The target is a ricin B lectin domain-containing protein from Actinomycetes, and the sequence used may be just one domain of it. Its binding site combines strand residues, including a tryptophan and a phenylalanine, with loops of mixed polar and nonpolar character. The starting design is a helical minibinder of 70 residues.

Target sequence: MRSRIIAVVAAAAAATATLAQPAHAAPVVDGVYRFAALQDGKCLVWTKSHASIGSVGLGDCTENASTSANWQVHKRPDGTMEVSTPGSNPRTCLGVNSDHKVRVNDSCFDKYAQWTVSFGSAGPGSVVWADIEHTPADGSDSWGKVVDIPEVTGRVEVRRVPIEPHYWELQQVSQ

Starting binder: DKELEKEIEKLLKFLKKKGLGPATIKAAKDIARAVKNKKADLKVIERLAKIFGKFGKEAIDFLKEIMKKR

Co-folded model of the target and the binder:
Amino acid sequence: MRSRIIAVVAAAAAATATLAQPAHAAPVVDGVYRFAALQDGKCLVWTKSHASIGSVGLGDCTENASTSANWQVHKRPDGTMEVSTPGSNPRTCLGVNSDHKVRVNDSCFDKYAQWTVSFGSAGPGSVVWADIEHTPADGSDSWGKVVDIPEVTGRVEVRRVPIEPHYWELQQVSQ
Amino acid sequence: DKELEKEIEKLLKFLKKKGLGPATIKAAKDIARAVKNKKADLKVIERLAKIFGKFGKEAIDFLKEIMKKR
């Protein structure tokens, strides 16, 4: 089975020869993406706040004066990824609180803003999907994966062993 | 329930036999467990079937069986 994986791993590491390894790697390509919830097609959005920590929720898969579905994914030297708000002033990053709520934070360097965005596809013509996992670089416990909460609030949280749907359709906006 | 876990395993074996990769197999497992735990219903299952590509219809049939038995 061939998965639509954005990244290609050049070196073999496991018992599976070179042909098996590229299908499992997290994407290494930086870019701007939208993450549409598979449940209803609404996207992970951040609100455009003037000088405060904005909120993260579900909304239209677009960018306008009040919200944006655009997220810049950047792989850091420590192997984790930051997921930031392109064009915001100040620059903010997807983060998670001890209450498991997902927000944007003005600190992109602490462990609460460190993620692994993994991608997959069932093959040509299939949806490219992702999961978004909290992955502290210091080895401390992950608080889990971003899930949409099927409530009227449009709230997103992290769950360690999610029983909620936690897969997002990946839509590339730019590189 | 162990019976429901066996139904999930049947779905995963079907998808593996059709050559779907490990990432898609893991997604299928997670979706099937969402169904088992009543966190996904038929409307959501049909939308999620996009993950399975051309085997989406068959995957839905397996997921409906799990939903029937839960």

The binder initially presents helices 2 and 3 to the target's Leu38, Trp129 and Tyr167, with flanking loops reaching the target's Ala122 and Ile163. Each step alters the running best and is compared with it. All structures and binding effects here are model predictions, and experiments might show something different.

## Step 1: F52M

If F52M is introduced, the predicted verdict for binding is impairment. The binder's Phe52, in helix 3, only grazes the target's Ala122, and the methionine variant has no reliable placement on the target. The rigid ring may support the binder's own fold better than a flexible chain does. The starting design remains the running best.

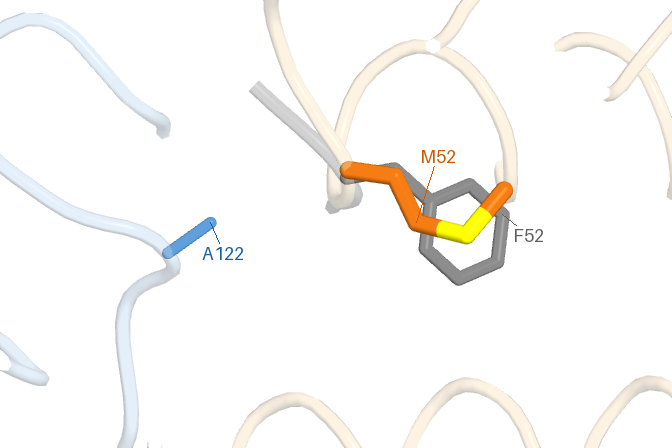
F52M near the target's Ala122, laid onto the earlier pose, with the old side chain gray, the new one orange and target residues blue. In every panel, a dashed line is a polar contact in that particular model; the text goes by what most predictions agree on, which may be fewer bonds.

## Step 2: G19A

On this prediction, G19A would make binding weaker. The binder's Gly19 sits in the loop before helix 2 and has no persistent target contact, yet alanine leaves the binding mode uncertain. Glycine allows backbone angles that other residues resist, which this turn may need. The change is dropped.

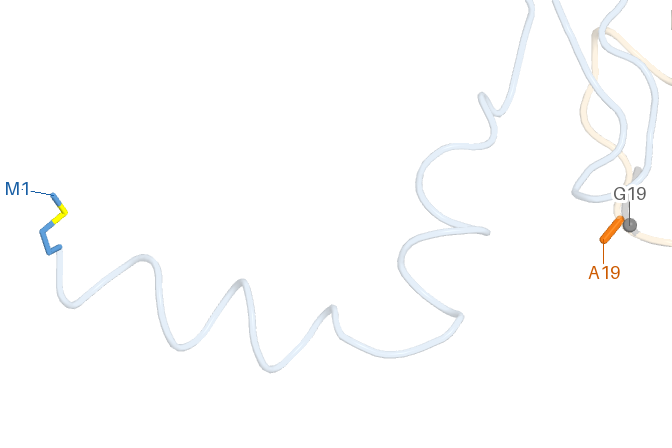
G19A with the target's Met1.

## Step 3: A23K

The A23K variant is predicted to gain affinity for the target. The binder's Ala23, in helix 2, rests against the target's Trp129. Lysine keeps that contact, extends to the target's Ala25, Phe119 and Gly120, and forms a salt bridge with its Asp131.

A long hydrocarbon stem with a charged tip plausibly suits this aromatic patch and its acidic neighbor. Although the binder's Arg47 loses its packing against the target's Leu38, A23K is carried forward.

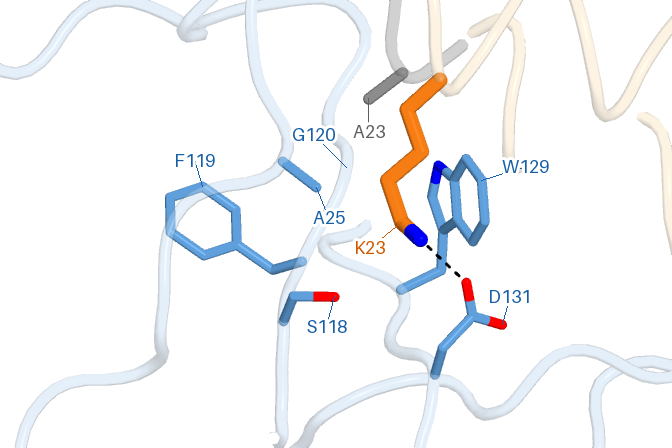
A23K among the target's Ala25, Phe119, Gly120, Trp129 and Asp131.

## Step 4: A59V

With A59V, the computed verdict for binding is improvement. Neither alanine nor valine at this helix 4 position makes steady contact with the target. Elsewhere, the binder's Lys23 gains a hydrogen bond to the target's Ser118 and its Leu48 meets the target's Pro165 and Tyr167, while its Arg47 leaves the target's Asp40.

The effect appears indirect, perhaps an adjustment in how the helices fit together. A59V joins the running best.

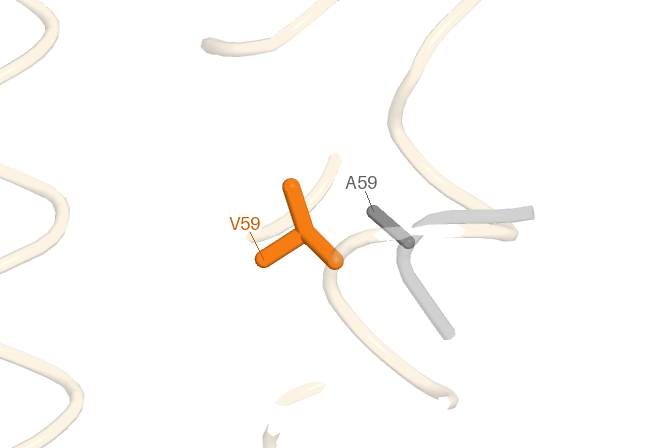
A59V, with no target residue close enough to be drawn.

## Step 5: L48Y

Binding is predicted to be weaker with L48Y. The binder's Leu48, in helix 3, lies against the target's Gln39, Pro165 and Tyr167. Tyrosine trades Gln39 for the target's Leu38 and hydrogen-bonds to the backbone of Pro165.

The pose also shifts, suggesting that the ring does not fit these surroundings without displacing the binder. Leucine is kept.

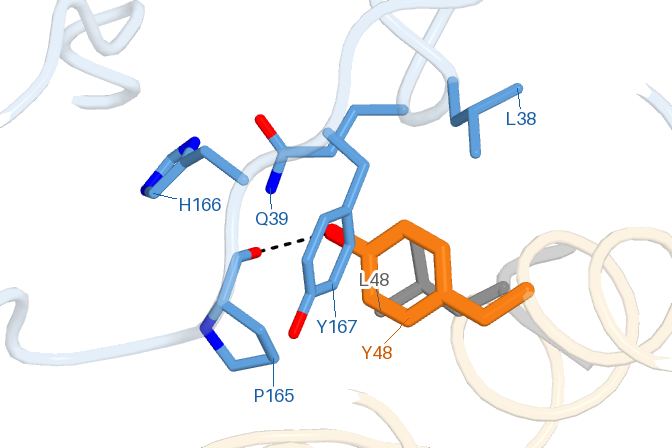
L48Y beside the target's Leu38, Gln39, Pro165 and Tyr167.

## Step 6: K39G

The K39G variant is expected to lose affinity. The binder's Lys39, in the loop between helices 2 and 3, leans on the target's Ile163, and glycine has no side chain to do so. The pose shifts, and the binder's Ile31 and Ala34 come away from the target's Pro165. The lysine stem may steady this edge of the interface, and it is retained.

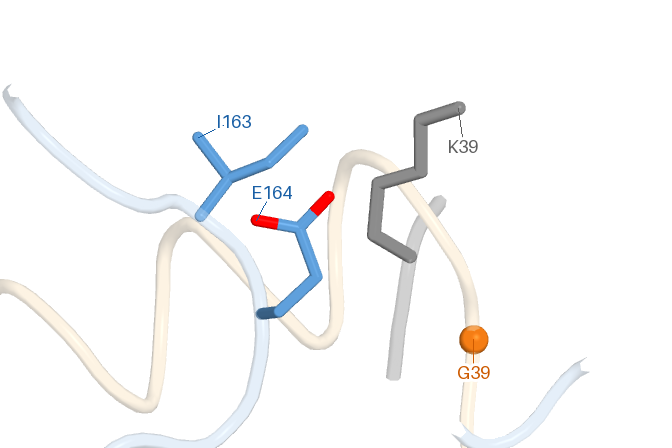
K39G near the target's Ile163 and Glu164.

## Step 7: I51A

If I51A is introduced, the predicted verdict is severe impairment. The binder's Ile51, in helix 3, fits against the target's Trp129 and Tyr167. With alanine, no dependable complex emerges. The likely cause is that hydrophobic bulk is removed from these rings with nothing to replace it. The running best is unchanged.

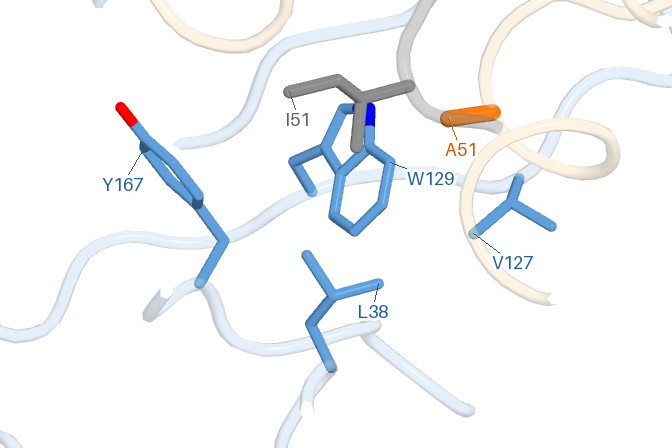
I51A facing the target's Leu38, Val127, Trp129 and Tyr167.

## Step 8: G21P, A27V, L48Y and I51A

On this prediction, G21P, A27V, L48Y and I51A together would make binding much stronger. The binder's loop residue Gly21 only skims the target, whereas Pro21 settles against the target's Ala122. In helix 2, Val27 covers the target's Trp129 and Tyr167 with more bulk than Ala27, though a backbone hydrogen bond to Tyr167 is lost.

The binder's Tyr48 contacts the target's Leu38, Pro165 and Tyr167, now hydrogen-bonding to the backbone of Tyr167, while the binder's Ala51 makes only faint contact. Nearby, the binder's Thr24 gains a hydrogen bond to the target's Ser121 backbone and touches its Ala122. The binder's Lys23 gives up the target's Ala25, Ser118 and Phe119.

L48Y and I51A were each unfavorable alone, so context matters. Alanine may make room for the tyrosine while valine supplies the missing bulk, but no single change can be credited. All four are carried forward.

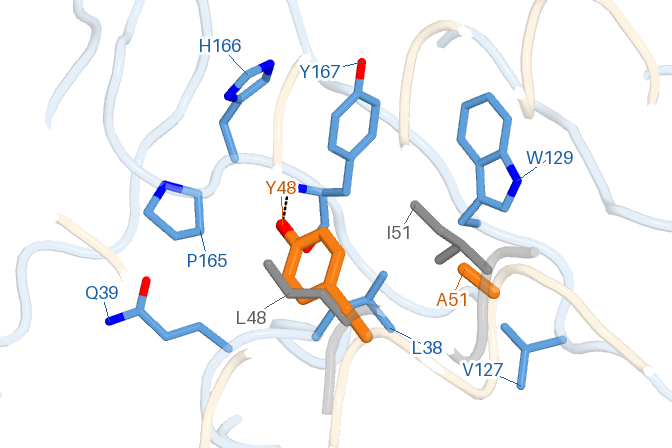
L48Y and I51A with the target's Leu38, Trp129, Pro165 and Tyr167.

## Step 9: T24V, K26F, V27F and A51F

The variant with T24V, K26F, V27F and A51F is predicted to lose much affinity. In the binder's helix 2, Val24 lacks the hydroxyl that bonded to the target's Ser121 backbone. Phe26 removes a positive charge near the target's Lys145 but only brushes its Tyr167, and Phe27 meets the same rings as valine did.

The binder's Phe51 spreads across the target's Leu38, Val127, Val128, Trp129 and Glu169, while its Tyr48 loses its hold on the target's Tyr167. Crowding is a plausible cause, though the changes cannot be separated. None is kept.

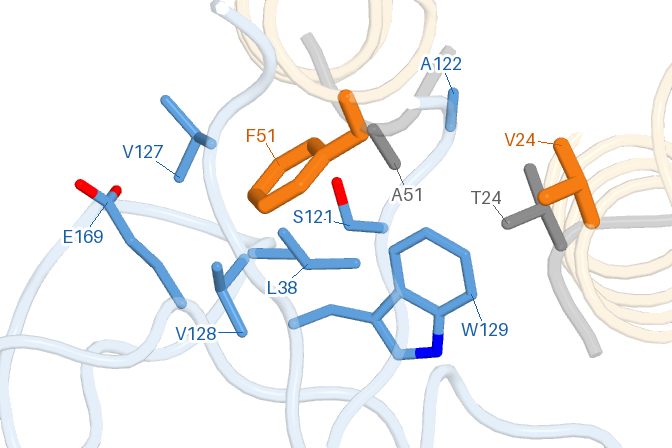
A51F and T24V with the target's Leu38, Ser121, Ala122, Val127 and Trp129.

## Step 10: L20W

For L20W, the computed verdict is a large impairment of binding. The binder's Leu20 rests on the target's Ala122 from the loop before helix 2. With tryptophan, the binder's position becomes uncertain, possibly because the large ring fits poorly between loop and target. Leucine stays.

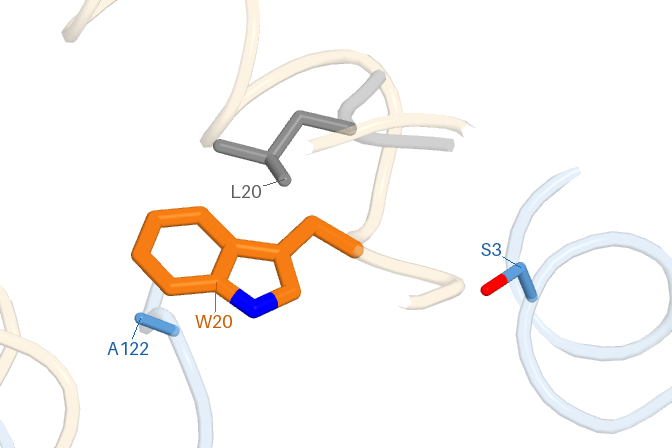
L20W with the target's Ser3 and Ala122.

## Step 11: P21K, K26L, V44R and R47I

Combining P21K, K26L, V44R and R47I would make predicted binding much weaker. In the running best, Pro21 touches the target's Ala122, and Lys26 lies near its Lys145. In helix 3, the binder's Val44 and Arg47 meet the target's Gln39, with Arg47 also hydrogen-bonding to that residue's backbone and touching the target's Asp40.

The variant has no trustworthy pose, so new contacts cannot be read and no single change can be blamed. The set is discarded.

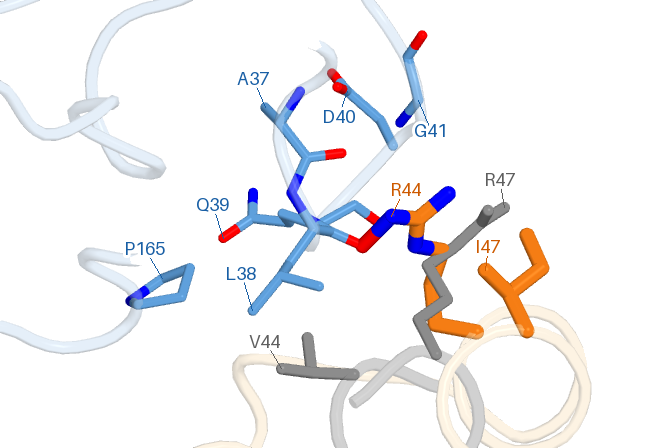
R47I and V44R beside the target's Leu38, Gln39, Asp40 and Pro165.

## Step 12: L20H, R33N, K39N and R47L

The variant with L20H, R33N, K39N and R47L is expected to lose much affinity. These changes replace the binder residues facing the target's Ala122 (Leu20), Ile163 (Arg33, lightly), Ile163 and Glu164 (Lys39), and Gln39 and Asp40 (Arg47).

Again the complex cannot be modelled reliably. Several parts of the interface's rim are disturbed at once, and their contributions remain unresolved. The running best stands.

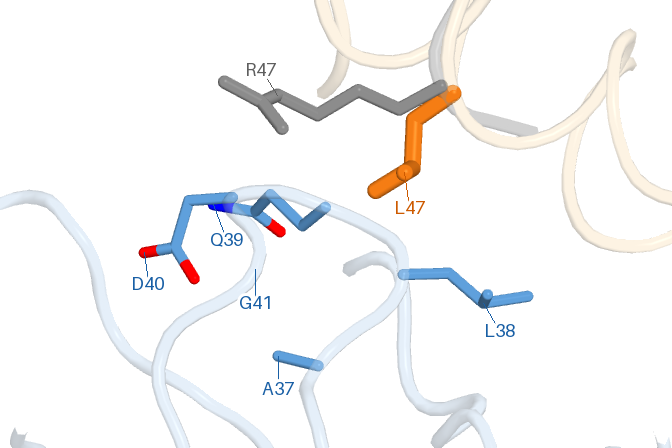
R47L near the target's Leu38, Gln39 and Asp40, laid onto the earlier pose.

## Step 13: T24E

If T24E is introduced, the predicted verdict is marked impairment. Like the binder's Thr24, glutamate hydrogen-bonds to the target's Ser121 backbone and touches its Ala122. It also reaches the target's Trp129 and hydrogen-bonds to it.

However, the binder's Lys50 loses contact with the target's Leu38 and a salt bridge to its Glu169, gaining a backbone hydrogen bond with its Val127 instead. That exchange, or the cost of partly burying a charge, may outweigh the added contacts. Threonine is retained.

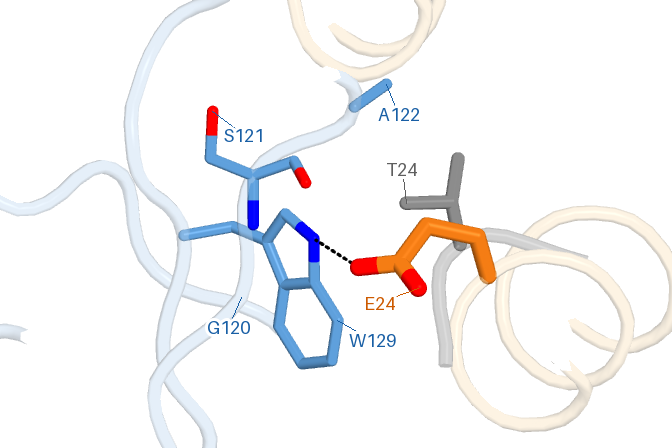
T24E with the target's Gly120, Ser121, Ala122 and Trp129.

## Step 14: A51M

On this prediction, A51M would make binding much weaker. Where the binder's Ala51 makes little contact, methionine presses against the target's Leu38, Trp129 and Tyr167. Meanwhile the binder's Tyr48 loses its hydrogen bond to the target's Tyr167, its Ala34 leaves the target's Pro165, and its Lys50 leaves the target's Leu38.

The pattern resembles that of the Phe51 variant. With Val27 and Tyr48 present in the binder, bulk here seems to displace better contacts, so alanine stays.

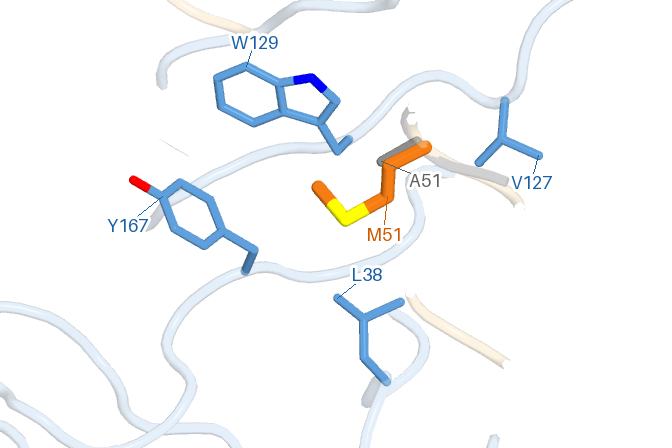
A51M among the target's Leu38, Val127, Trp129 and Tyr167.

## Step 15: P21F

The P21F variant is predicted to lose much affinity. The binder's Pro21 sits against the target's Ala122, whereas the phenylalanine variant has no well-defined binding mode. Proline may hold the entrance to helix 2 in a useful shape, or phenylalanine may simply be too large. The change is rejected.

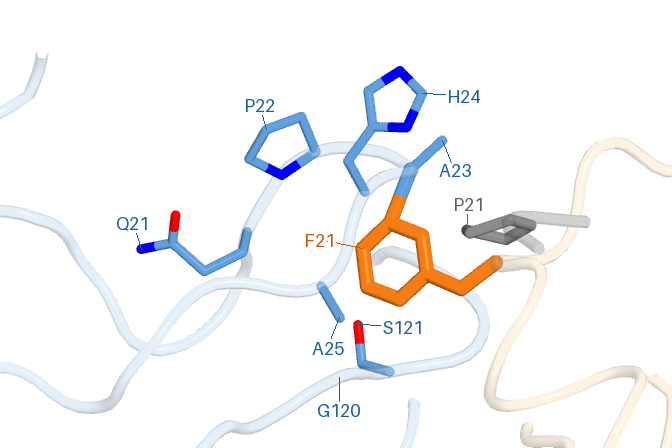
P21F near the target's Pro22, Ala23, His24, Gly120 and Ser121.

## Step 16: K39P

With K39P, the computed verdict for binding is severe impairment. The binder's Lys39 lies along the target's Ile163 and Glu164, and proline keeps neither contact. The binder's Asn37 also leaves Ile163, and its Tyr48 loses the hydrogen bond to the target's Tyr167.

The binder's Lys23 regains a salt bridge to the target's Asp131, evidently without compensating. As with glycine, the result suggests that this loop position needs reach. Lysine is kept.

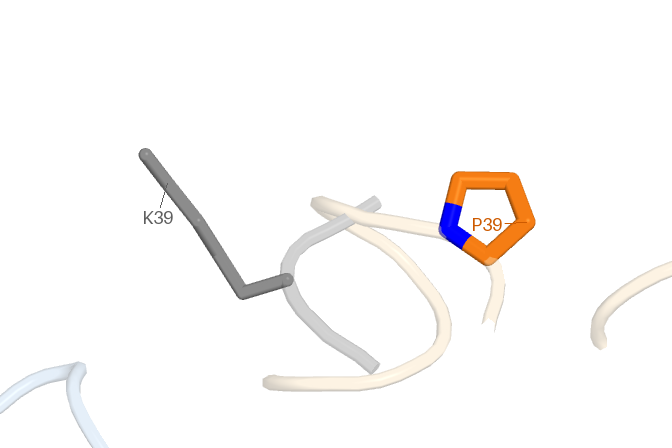
K39P with the old binder laid onto the new pose and no target residue close enough to be drawn.

## Step 17: R47I

Predicted binding is much weaker with R47I. The binder's Arg47 touches the target's Gln39 and Asp40 and hydrogen-bonds to the Gln39 backbone. Isoleucine cannot make that side-chain bond, and no credible pose is found. A branched hydrocarbon probably suits this polar loop poorly. This change alone could account for the result of step 11, although that does not clear its companions. It is dropped.

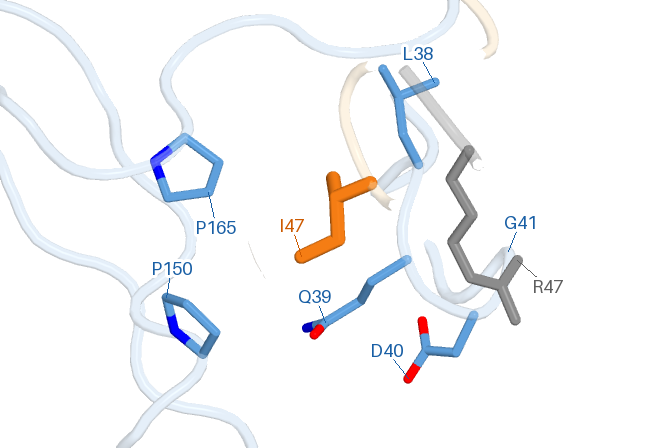
R47I beside the target's Leu38, Gln39, Asp40 and Gly41.

## Step 18: R47S

The R47S variant is predicted to gain affinity. Serine gives up arginine's contact with the target's Asp40 but still touches its Gln39 and hydrogen-bonds to that residue's backbone. The binder's Ile31 also returns to the target's Pro165.

Taken with the isoleucine and leucine variants, this suggests that hydrogen bonding matters more here than length or positive charge. R47S is carried forward.

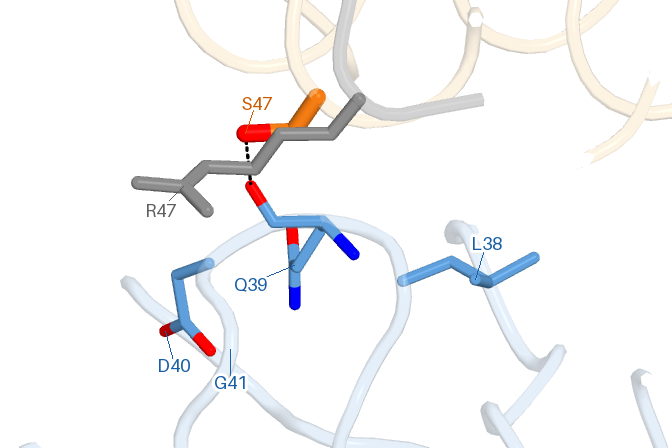
R47S beside the target's Leu38, Gln39, Asp40 and Gly41.

## The resulting design

The design from step 18 is the overall best, carrying G21P, A23K, A27V, R47S, L48Y, I51A and A59V. It is predicted to bind far better than the start, and its interface is modelled with confidence.

Final binder: DKELEKEIEKLLKFLKKKGLPPKTIKVAKDIARAVKNKKADLKVIESYAKAFGKFGKEVIDFLKEIMKKR

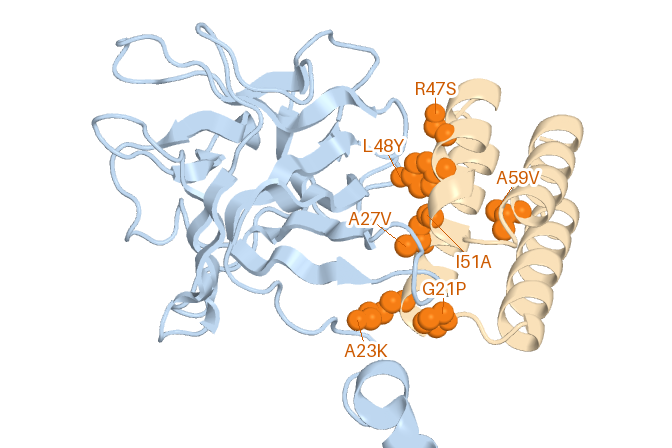
The final complex, with the target pale blue, the binder pale orange and side chains that differ from the start as orange spheres.

## What this target wants from a binder

The predictions favor fitted hydrophobic cover for the target's Trp129, Tyr167, Pro165 and Leu38. The binder supplies it through Val27, Ile31, Ala34, Tyr48 and the stem of Lys23. Sizes must be chosen together: Tyr48 and Ala51 are favored in the combination that includes Pro21 and Val27, but neither is favored alone. Valine at binder position 59 appears to help indirectly.

Around this center, the predictions favor small hydrogen-bonding side chains, with the binder's Thr24 at the target's Ser121 backbone and its Ser47 at the target's Gln39 backbone. The binder's Asp30 also hydrogen-bonds to the target's Tyr167. Long side chains serve the edges, where the binder's Lys39 reaches the target's Ile163 and Glu164 and its Lys50 pairs with the target's Glu169.

In the binder, the predictions argue against replacing Gly19 with alanine or Phe52 with methionine. They also disfavor large rings at 20 or 21, glutamate at 24, glycine or proline at 39, a branched hydrocarbon at 47, and bulk at 51 once Val27 and Tyr48 are in place. Extra contacts at one position are a poor bargain when they cost established ones nearby.